# Designing a nanobody against a DUF4939 domain-containing protein

A helical glutamine stands out on our target, a DUF4939 domain-containing protein from Cyprininae, because two loops of the starting nanobody hydrogen-bond to it. Nearby lie several glutamates and patches of nonpolar surface. All structures and outcomes here are computed predictions, not laboratory measurements.

Target sequence: MDPQSTSSPEPSPSRTFTTSLPSCPMARPASFSGEAALCSVFLLQCSLYLEMQPHLFVTERAKVSFIISLLSGRALQWAEALWTAQSPCIHSLEGFIQHFREVFGQSTTEVTVHEDNFKE

Starting nanobody: EVQLVESGGGVVQPGGSLRLSCAASGFLFEYNTLYWYRQAAGIERELIARIRSGGNAKYVDSVKGRFTISRDNSENTMYLQMNSLRAEDTGLYYCAKESYRGLVIRILIWGQGTLVTVSS

The predicted pose of the binder on its target:
């Protein structure tokens, strides 16, 4: 029985209990379950949240994970399928958003109404 | 830095074929929707084909059955196979990629274009 061969130098208490005064995080976006009319509003709120806390969301994976954490219902089932398949798009915010909008959003904008040109 | 570089344009007789390439860099190619546009003299740039990240392709009616868009994600390259070319296909051909500012503002990033001339 070795009493102590390496004392773990756990740095003791650099913490302060007053650190419960947070840098007040922005209210998190409401969850999204797949309603197309709410897709752009949901993405806007996600964008603002990510921009206000850049130190929390340094990597593309972290940004995508945050968005997935706000999904529910049908939208979460869709994201779970991507995650389980290890789709490369879960590592690229831009790729994820393009797929997200294709599935849940309205893809038509005045600058880019090219999908409308295909309906003929 | 996002770059799109078209190549493969040239002079061809009516009924002939050309294959255009769009070499891409500076983004995760395989997760992005990509586009071919063309611009004839005196006319606005028009969308002719689109290919989604999963390979789903759409075409405007004037090129359906004659043009085939494809992508090779291992080479970061999109292609446009153009068959049964007509004089009206003459123009400057651009590739473009979709991007989003703040997750909601859809923009296109353009290549420089490659010239296709169909003449007898």
């Amino acid at each position: 029985m070795d009493p102590q061969s390496t004392s773990s130098p756990e740095p003791s208490p650099s913490r302060t209990f007053t650190t419960s005064l947070p840098s007040c995080p922005m209210a998190r976006p409401a969850s999204f379950s797949g309603e197309a009319a709410l897709c752009s509003v949901f993405l806007l709120q996600c964008s603002l949240y990510l921009e206000m806390q850049p130190h929390l969301f340094v990597t593309e994976r972290a940004k995508v994970s945050f968005i997935i954490s706000l999904l529910s219902g049908r939208a979460l089932q869709w994201a779970e399928a991507l995650w389980t398949a290890q789709s490369p798009c879960i590592h690229s915010l831009e790729g994820f958003i393009q797929h997200f909008r294709e599935v849940f959003g309205q893809s038509t904008t005045e600058v880019t109404v090219h999908e409308d040109n295909f309906k003929e | 830095e996002v770059q799109l570089v078209e190549s493969g344009g040239g002079v061809v007789q009516p009924g002939g074929s050309l294959r255009l390439s769009c070499a891409a860099s500076g983004f995760l190619f395989e997760y992005n929707t990509l586009y071919w546009y063309r611009q004839a003299a005196g006319i606005e740039r028009e969308l002719i084909a689109r290919i989604r990240s999963g390979g789903n392709a759409k075409y405007v009616d004037s090129v359906k059955g004659r043009f085939t868009i494809s992508r090779d994600n291992s080479e970061n390259t999109m292609y446009l196979q153009m068959n049964s070319l007509r004089a009206e296909d003459t123009g400057l051909y651009y590739c473009a990629k979709e991007s989003y500012r703040g997750l909601v503002i859809r923009i296109l990033i353009w290549g420089q274009g490659t010239l296709v001339t169909v003449s007898s």

Numbering is sequential along each chain, not by an antibody scheme. At the start, CDR1 covers target Pro88 and Cys89, CDR2 pairs with target Glu102 and Glu115, and CDR3 reaches target Leu43 and Leu44. Each design modifies the parent sequence, the best so far, and only predicted improvements carry forward.

## Tyrosine 31 to phenylalanine, threonine 33 to valine, glycine 102 to serine, arginine 106 to proline

Binder Tyr31 rests on target Pro88 and Cys89, and binder Gly102 makes a backbone hydrogen bond with target Ser47. Binder Thr33 and Arg106 make only glancing contacts.

This variant is a stronger predicted binder than the start and becomes the parent sequence. Phe31 meets target Cys89 and His99, Ser102 adds a hydrogen bond to target Glu51, and Val33 and Pro106 touch lightly. No single replacement can take the credit.

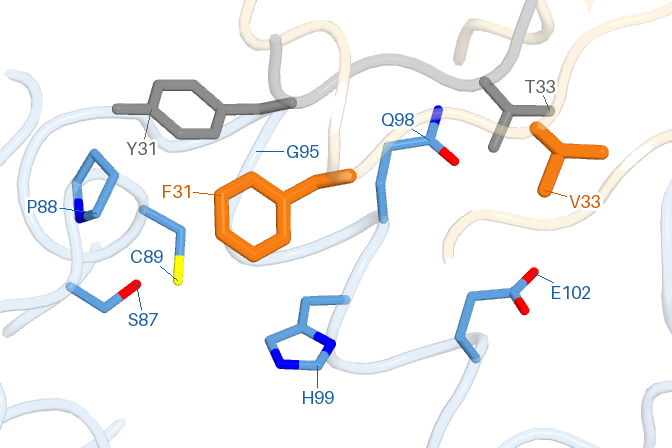
Tyrosine 31 to phenylalanine and threonine 33 to valine, with old side chains gray, new ones orange, and target residues including Cys89, His99 and Glu102 blue. Throughout, dashed lines are the polar contacts of just the one model drawn; the text follows the consensus of the predictions, so the two can differ.

## Tyrosine 59 to lysine

Binder Tyr59 grazes target Phe118. If you make it lysine, predicted binding stays put. Lysine is equally peripheral, so there is probably little to gain or lose.

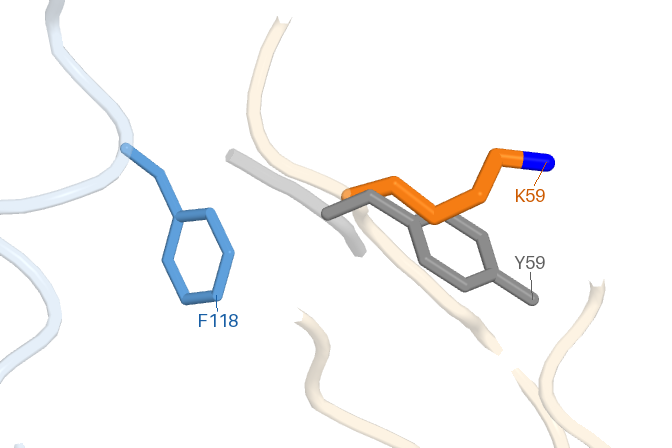
Tyrosine 59 to lysine, beside target Phe118.

## Serine 102 to tyrosine

Binder Ser102 hydrogen-bonds to target Ser47 and Glu51. With tyrosine, the computed outcome is flat for binding. The backbone bond to Ser47 survives, and packing against Glu51 may offset the lost hydrogen bond.

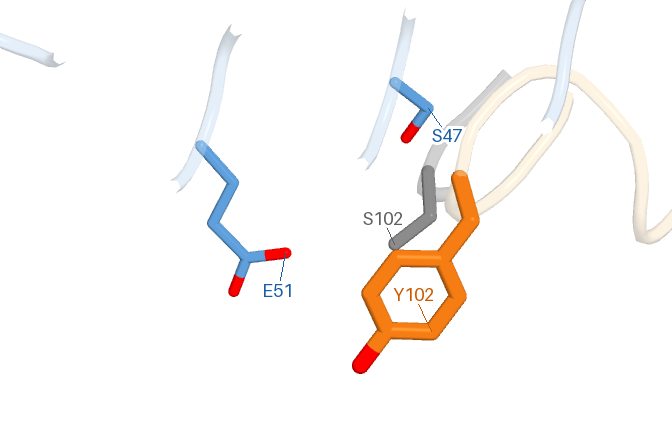
Serine 102 to tyrosine, with target Ser47 and Glu51.

## Valine 104 to glutamine

Binder Val104 sits against target Leu43 and Leu44. The glutamine variant, set against the parent sequence, is a far weaker predicted binder. It has no reliable modelled placement. Leucine side chains offer no hydrogen bonds, so burying an amide against them is probably costly.

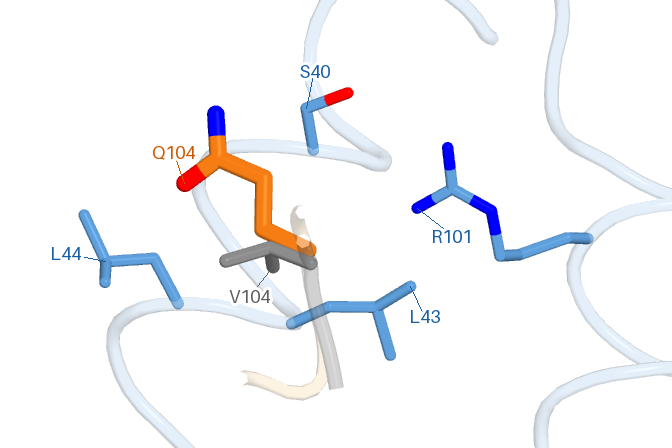
Valine 104 to glutamine, near target Leu43 and Leu44.

## Serine 99 to alanine

Binder Ser99 hydrogen-bonds to target Glu94. If you substitute alanine, predicted binding goes up, and the replacement is kept. Ala99 merely brushes target Gln98, so the contacts do not explain the gain.

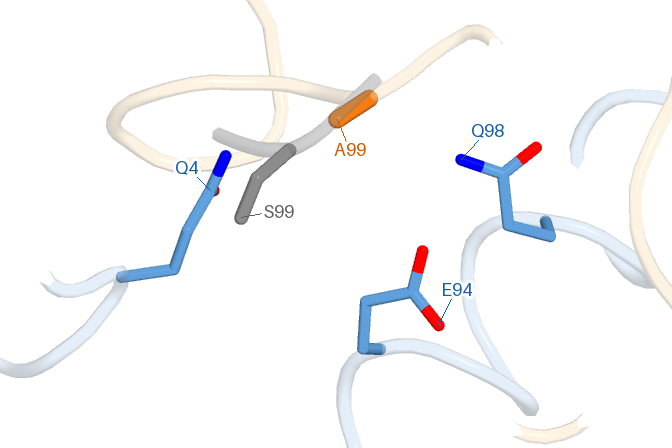
Serine 99 to alanine, with target Glu94 and Gln98.

## Phenylalanine 31 to leucine

Binder Phe31 now lies against target Pro88, Cys89 and His99. With leucine, the computed outcome is strongly negative for binding. Leu31 keeps the latter two contacts but trades Pro88 for target Gly95. A flat aromatic ring likely covers this patch better than a branched chain.

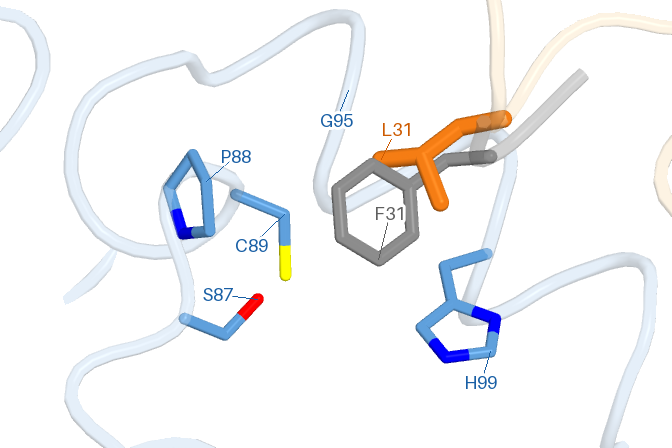
Phenylalanine 31 to leucine, among target Pro88, Cys89, Gly95 and His99.

## Glutamate 98 to arginine

Binder Glu98 touches target Val111 and makes a backbone hydrogen bond with target Gln98. The arginine variant is a stronger predicted binder and becomes the parent sequence.

Arg98 retains the backbone bond and forms salt bridges with target Glu102 and Glu110. Binder Asn32 and Tyr35 also gain hydrogen bonds, to target Gln98 and Glu115 respectively. Reversing the charge plausibly turns repulsion from this acidic surface into attraction.

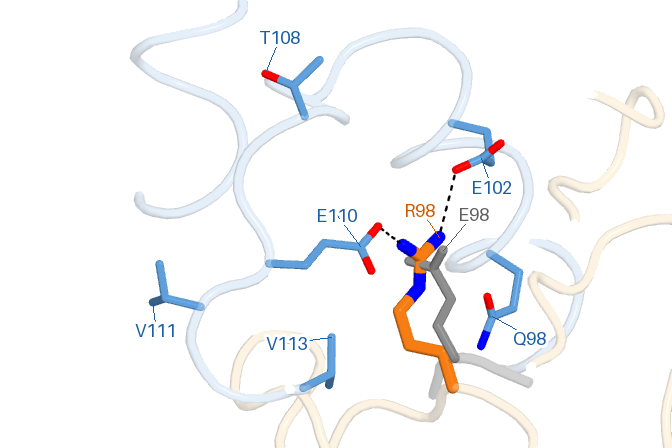
Glutamate 98 to arginine, with target Gln98, Glu102 and Glu110.

## Phenylalanine 31 to tyrosine

Binder Phe31 covers target Pro88, Cys89 and His99. If you restore tyrosine, predicted binding holds steady. Tyr31 exchanges the Pro88 contact for a hydrogen bond to target Ser87, suggesting that the ring matters more than the hydroxyl.

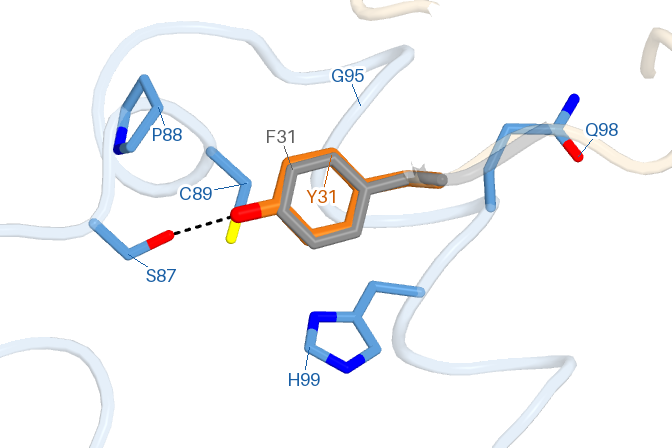
Phenylalanine 31 to tyrosine, beside target Ser87, Cys89 and His99.

## Serine 53 to asparagine, lysine 58 to isoleucine, tyrosine 100 to glutamate, valine 104 to isoleucine

In the binder, Ser53 hydrogen-bonds to target Glu102, Lys58 contacts target Phe118, Tyr100 lies on target Gln98 and Arg101, and Val104 meets target Leu43 and Leu44.

The computed outcome is strongly negative for binding, and no dependable complex emerges. Exchanging a ring for a negative charge near target Glu94 may contribute, but the four effects cannot be separated.

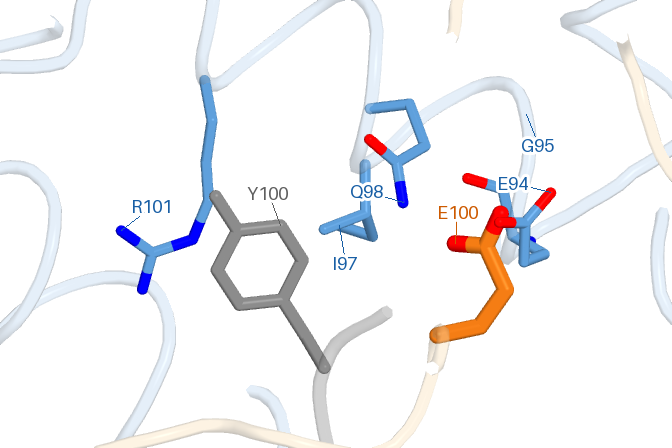
Tyrosine 100 to glutamate, overlaid on the earlier design's pose, near target Glu94, Gln98 and Arg101.

## Phenylalanine 31 to tyrosine, asparagine 32 to glycine, arginine 98 to glutamate, valine 104 to isoleucine

Binder Phe31 and Val104 cover the target's Pro88 patch and leucine pair. Binder Asn32 bonds to target Gln98, and binder Arg98 pairs with target Glu102 and Glu110.

This variant is a weaker predicted binder than the parent sequence. Tyr31 bonds to target Ser87 and Ile104 keeps both leucines, but Gly32 hardly reaches target Gln98. The Arg98 salt bridges disappear, and binder Tyr35 and Leu47 release target Glu115. Those losses are plausible causes, though none is isolated here.

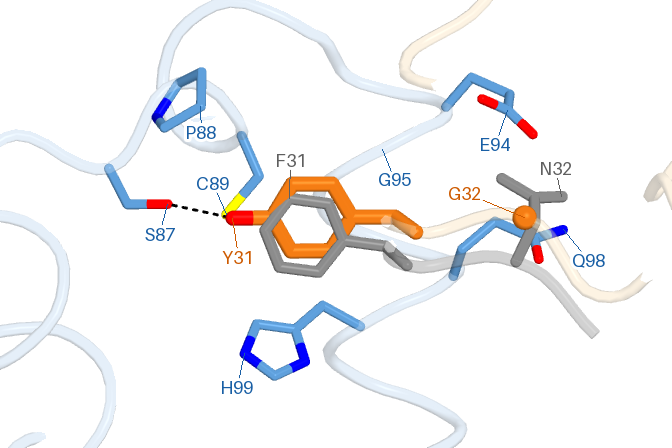
Phenylalanine 31 to tyrosine and asparagine 32 to glycine, with target Ser87, Gln98 and His99.

## Arginine 52 to lysine

Binder Arg52 forms a salt bridge with target Glu102. If you make it lysine, predicted binding stays about the same. Neither Lys52 nor binder Arg98 now bridges to Glu102, while binder Val104 gains target Ser40. Retaining positive charge nearby may be enough.

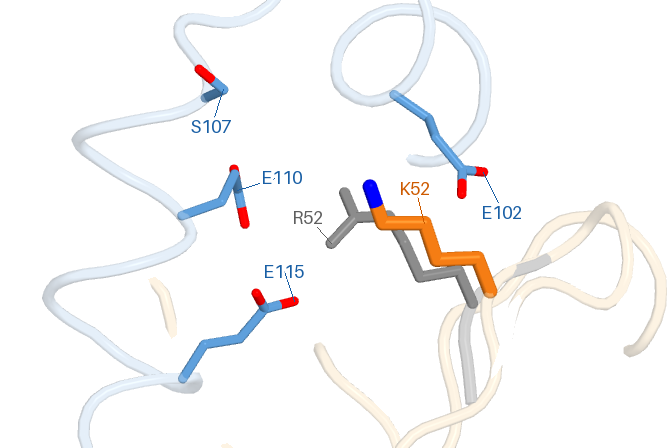
Arginine 52 to lysine, near target Glu102, Glu110 and Glu115.

## Proline 106 to histidine

Binder Pro106 now nestles against target Thr112 and Val113. With histidine, the computed outcome is sharply negative for binding. His106 only skims Val113, and binder Arg98 loses both salt bridges. Proline restricts the backbone, so it may hold CDR3 in a useful shape.

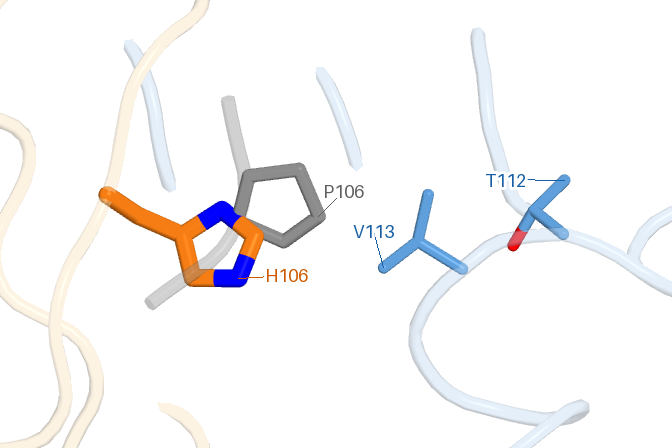
Proline 106 to histidine, beside target Thr112 and Val113.

## Tyrosine 59 to arginine

Binder Tyr59 has only slight contact with target Phe118. The arginine variant is predicted to bind as well as the parent sequence. Binder Tyr35 loses its packing against target Glu115, but Arg59 stays at the margin, where its identity apparently matters little.

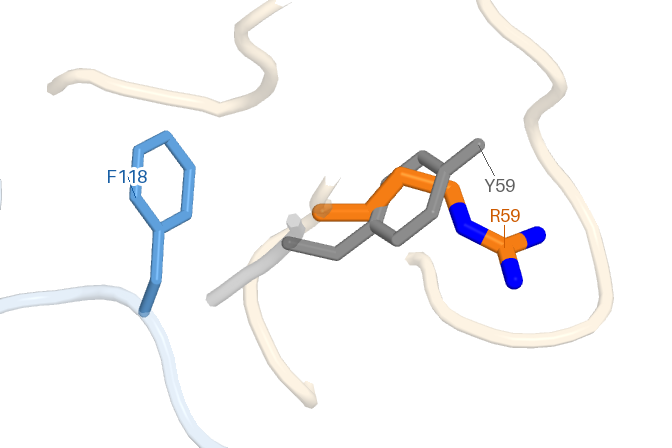
Tyrosine 59 to arginine, beside target Phe118.

## Tyrosine 35 to lysine, lysine 58 to leucine, tyrosine 59 to tryptophan, valine 104 to leucine

In the binder, Tyr35 hydrogen-bonds to target Glu115, Lys58 leans on target Phe118, Tyr59 grazes that ring, and Val104 meets the target's leucine pair.

If you make all four replacements, predicted binding goes far down. Leu104 keeps both leucines, but Lys35 and Trp59 find no lasting partner, and Leu58 only brushes target Glu110. Losing the hold on Glu115 and Phe118 may be responsible, without implicating any one replacement.

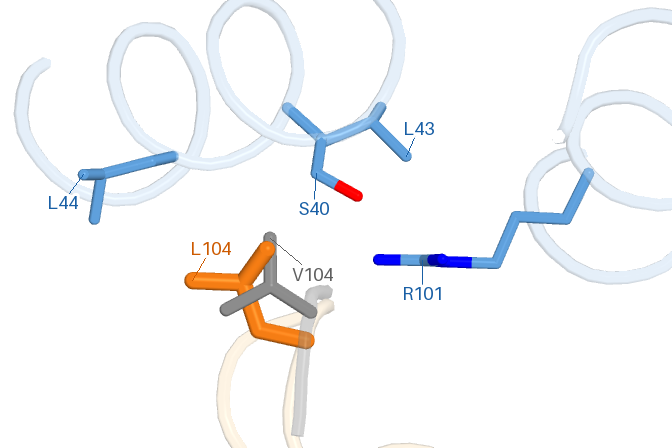
Valine 104 to leucine, with target Leu43 and Leu44.

## Lysine 58 to glutamine

Binder Lys58 rests against target Phe118. With glutamine, the computed outcome is flat for binding. Gln58 keeps the contact, which probably depends on the side chain's methylene groups more than its charge.

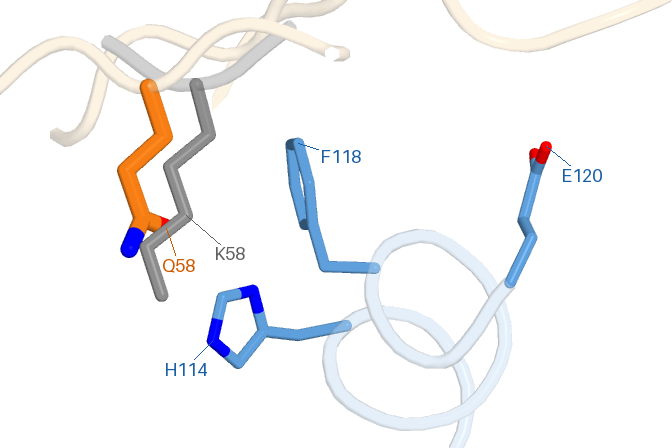
Lysine 58 to glutamine, near target His114, Phe118 and Glu120.

## Leucine 103 to asparagine

Binder Leu103 fits against target Ser47, Leu93 and Ile97, with a backbone hydrogen bond to target Arg101. The asparagine variant is a far weaker predicted binder and cannot be placed with confidence. A small polar amide likely suits this largely hydrophobic patch poorly.

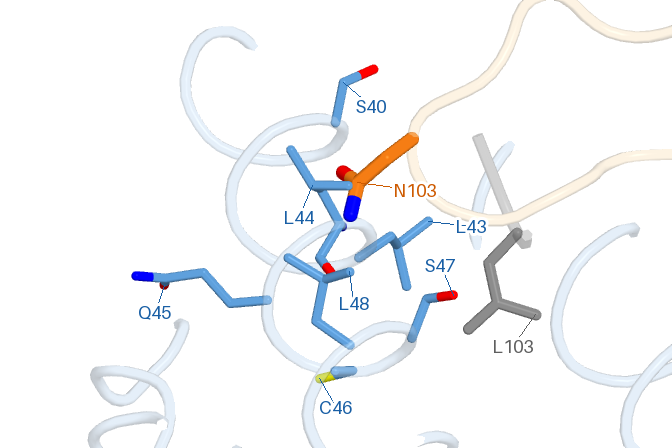
Leucine 103 to asparagine, overlaid on the earlier design's pose, near target Leu43, Cys46 and Ser47.

## Asparagine 32 to phenylalanine

Binder Asn32 touches and hydrogen-bonds to target Gln98. If you make it phenylalanine, predicted binding drops steeply. The ring contacts target Glu94, Gly95 and Gln98 but cannot supply that bond. Binder Arg98 loses its links to target Gln98 and Glu110 while gaining target Glu115, suggesting that the added bulk disturbs the polar network.

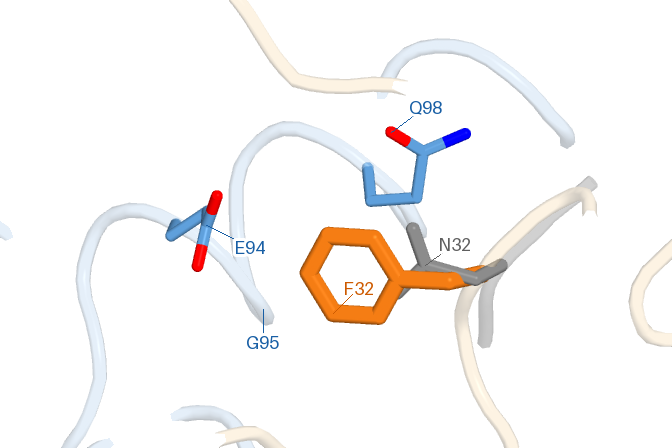
Asparagine 32 to phenylalanine, with target Glu94, Gly95 and Gln98.

## Tyrosine 100 to isoleucine

Binder Tyr100 lies across target Gln98 and Arg101. With isoleucine, the computed outcome is strongly negative for binding, and the binder's placement is uncertain. A ring can lie flat on amide and guanidinium groups, which a branched chain probably cannot imitate.

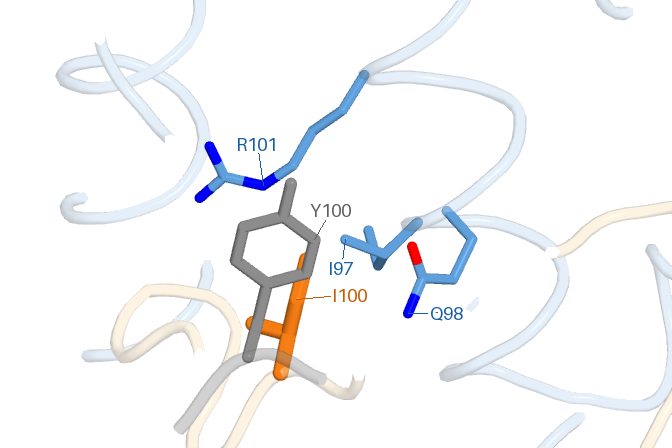
Tyrosine 100 to isoleucine, near target Ile97, Gln98 and Arg101.

## Valine 33 to tyrosine

Binder Val33 now sits against target Glu102. The tyrosine variant is a far weaker predicted binder than the parent sequence. Tyr33 only skims target Gln98, Glu102 and Glu115, and binder Arg52 loses its salt bridge. The ring is probably too large for this space.

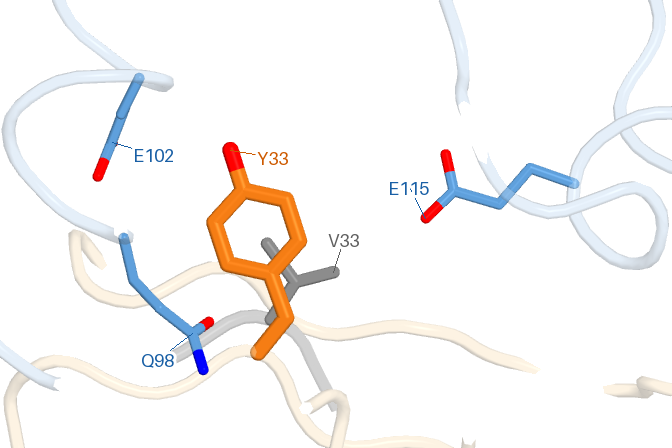
Valine 33 to tyrosine, among target Gln98, Glu102 and Glu115.

## The resulting nanobody

The best design is the one produced by glutamate 98 to arginine, and it is predicted to bind far better than the start. Its new residues are Phe31, Val33, Arg98, Ala99, Ser102 and Pro106.

Final sequence: EVQLVESGGGVVQPGGSLRLSCAASGFLFEFNVLYWYRQAAGIERELIARIRSGGNAKYVDSVKGRFTISRDNSENTMYLQMNSLRAEDTGLYYCAKRAYRSLVIPILIWGQGTLVTVSS

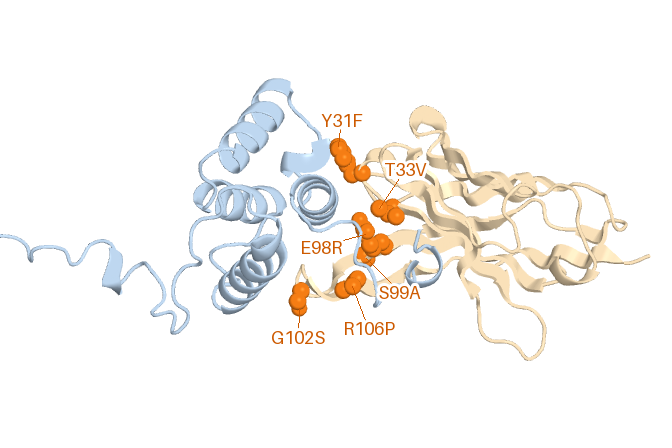
The whole final complex, with the target pale blue, the binder pale orange, and side chains that differ from the start as orange spheres.

## What this target wants from a binder

The predictions favor hydrophobic anchors in CDR3: Leu103 against target Leu93 and Ile97, and Val104 against target Leu43 and Leu44. They also favor aromatic rings, with phenylalanine or tyrosine at binder position 31 and tyrosine at 100, as well as proline at 106 and alanine over serine at 99.

On the polar surface, they favor binder Arg98 facing target Glu102 and Glu110, and binder Asn32 bonded to target Gln98. Binder positions 52, 58, 59 and 102 tolerate the single replacements tried.

They disfavor polar amides at binder positions 103 and 104, branched aliphatic chains at 31 and 100, bulky rings at 32 and 33, histidine at 106, and negative charge at 98.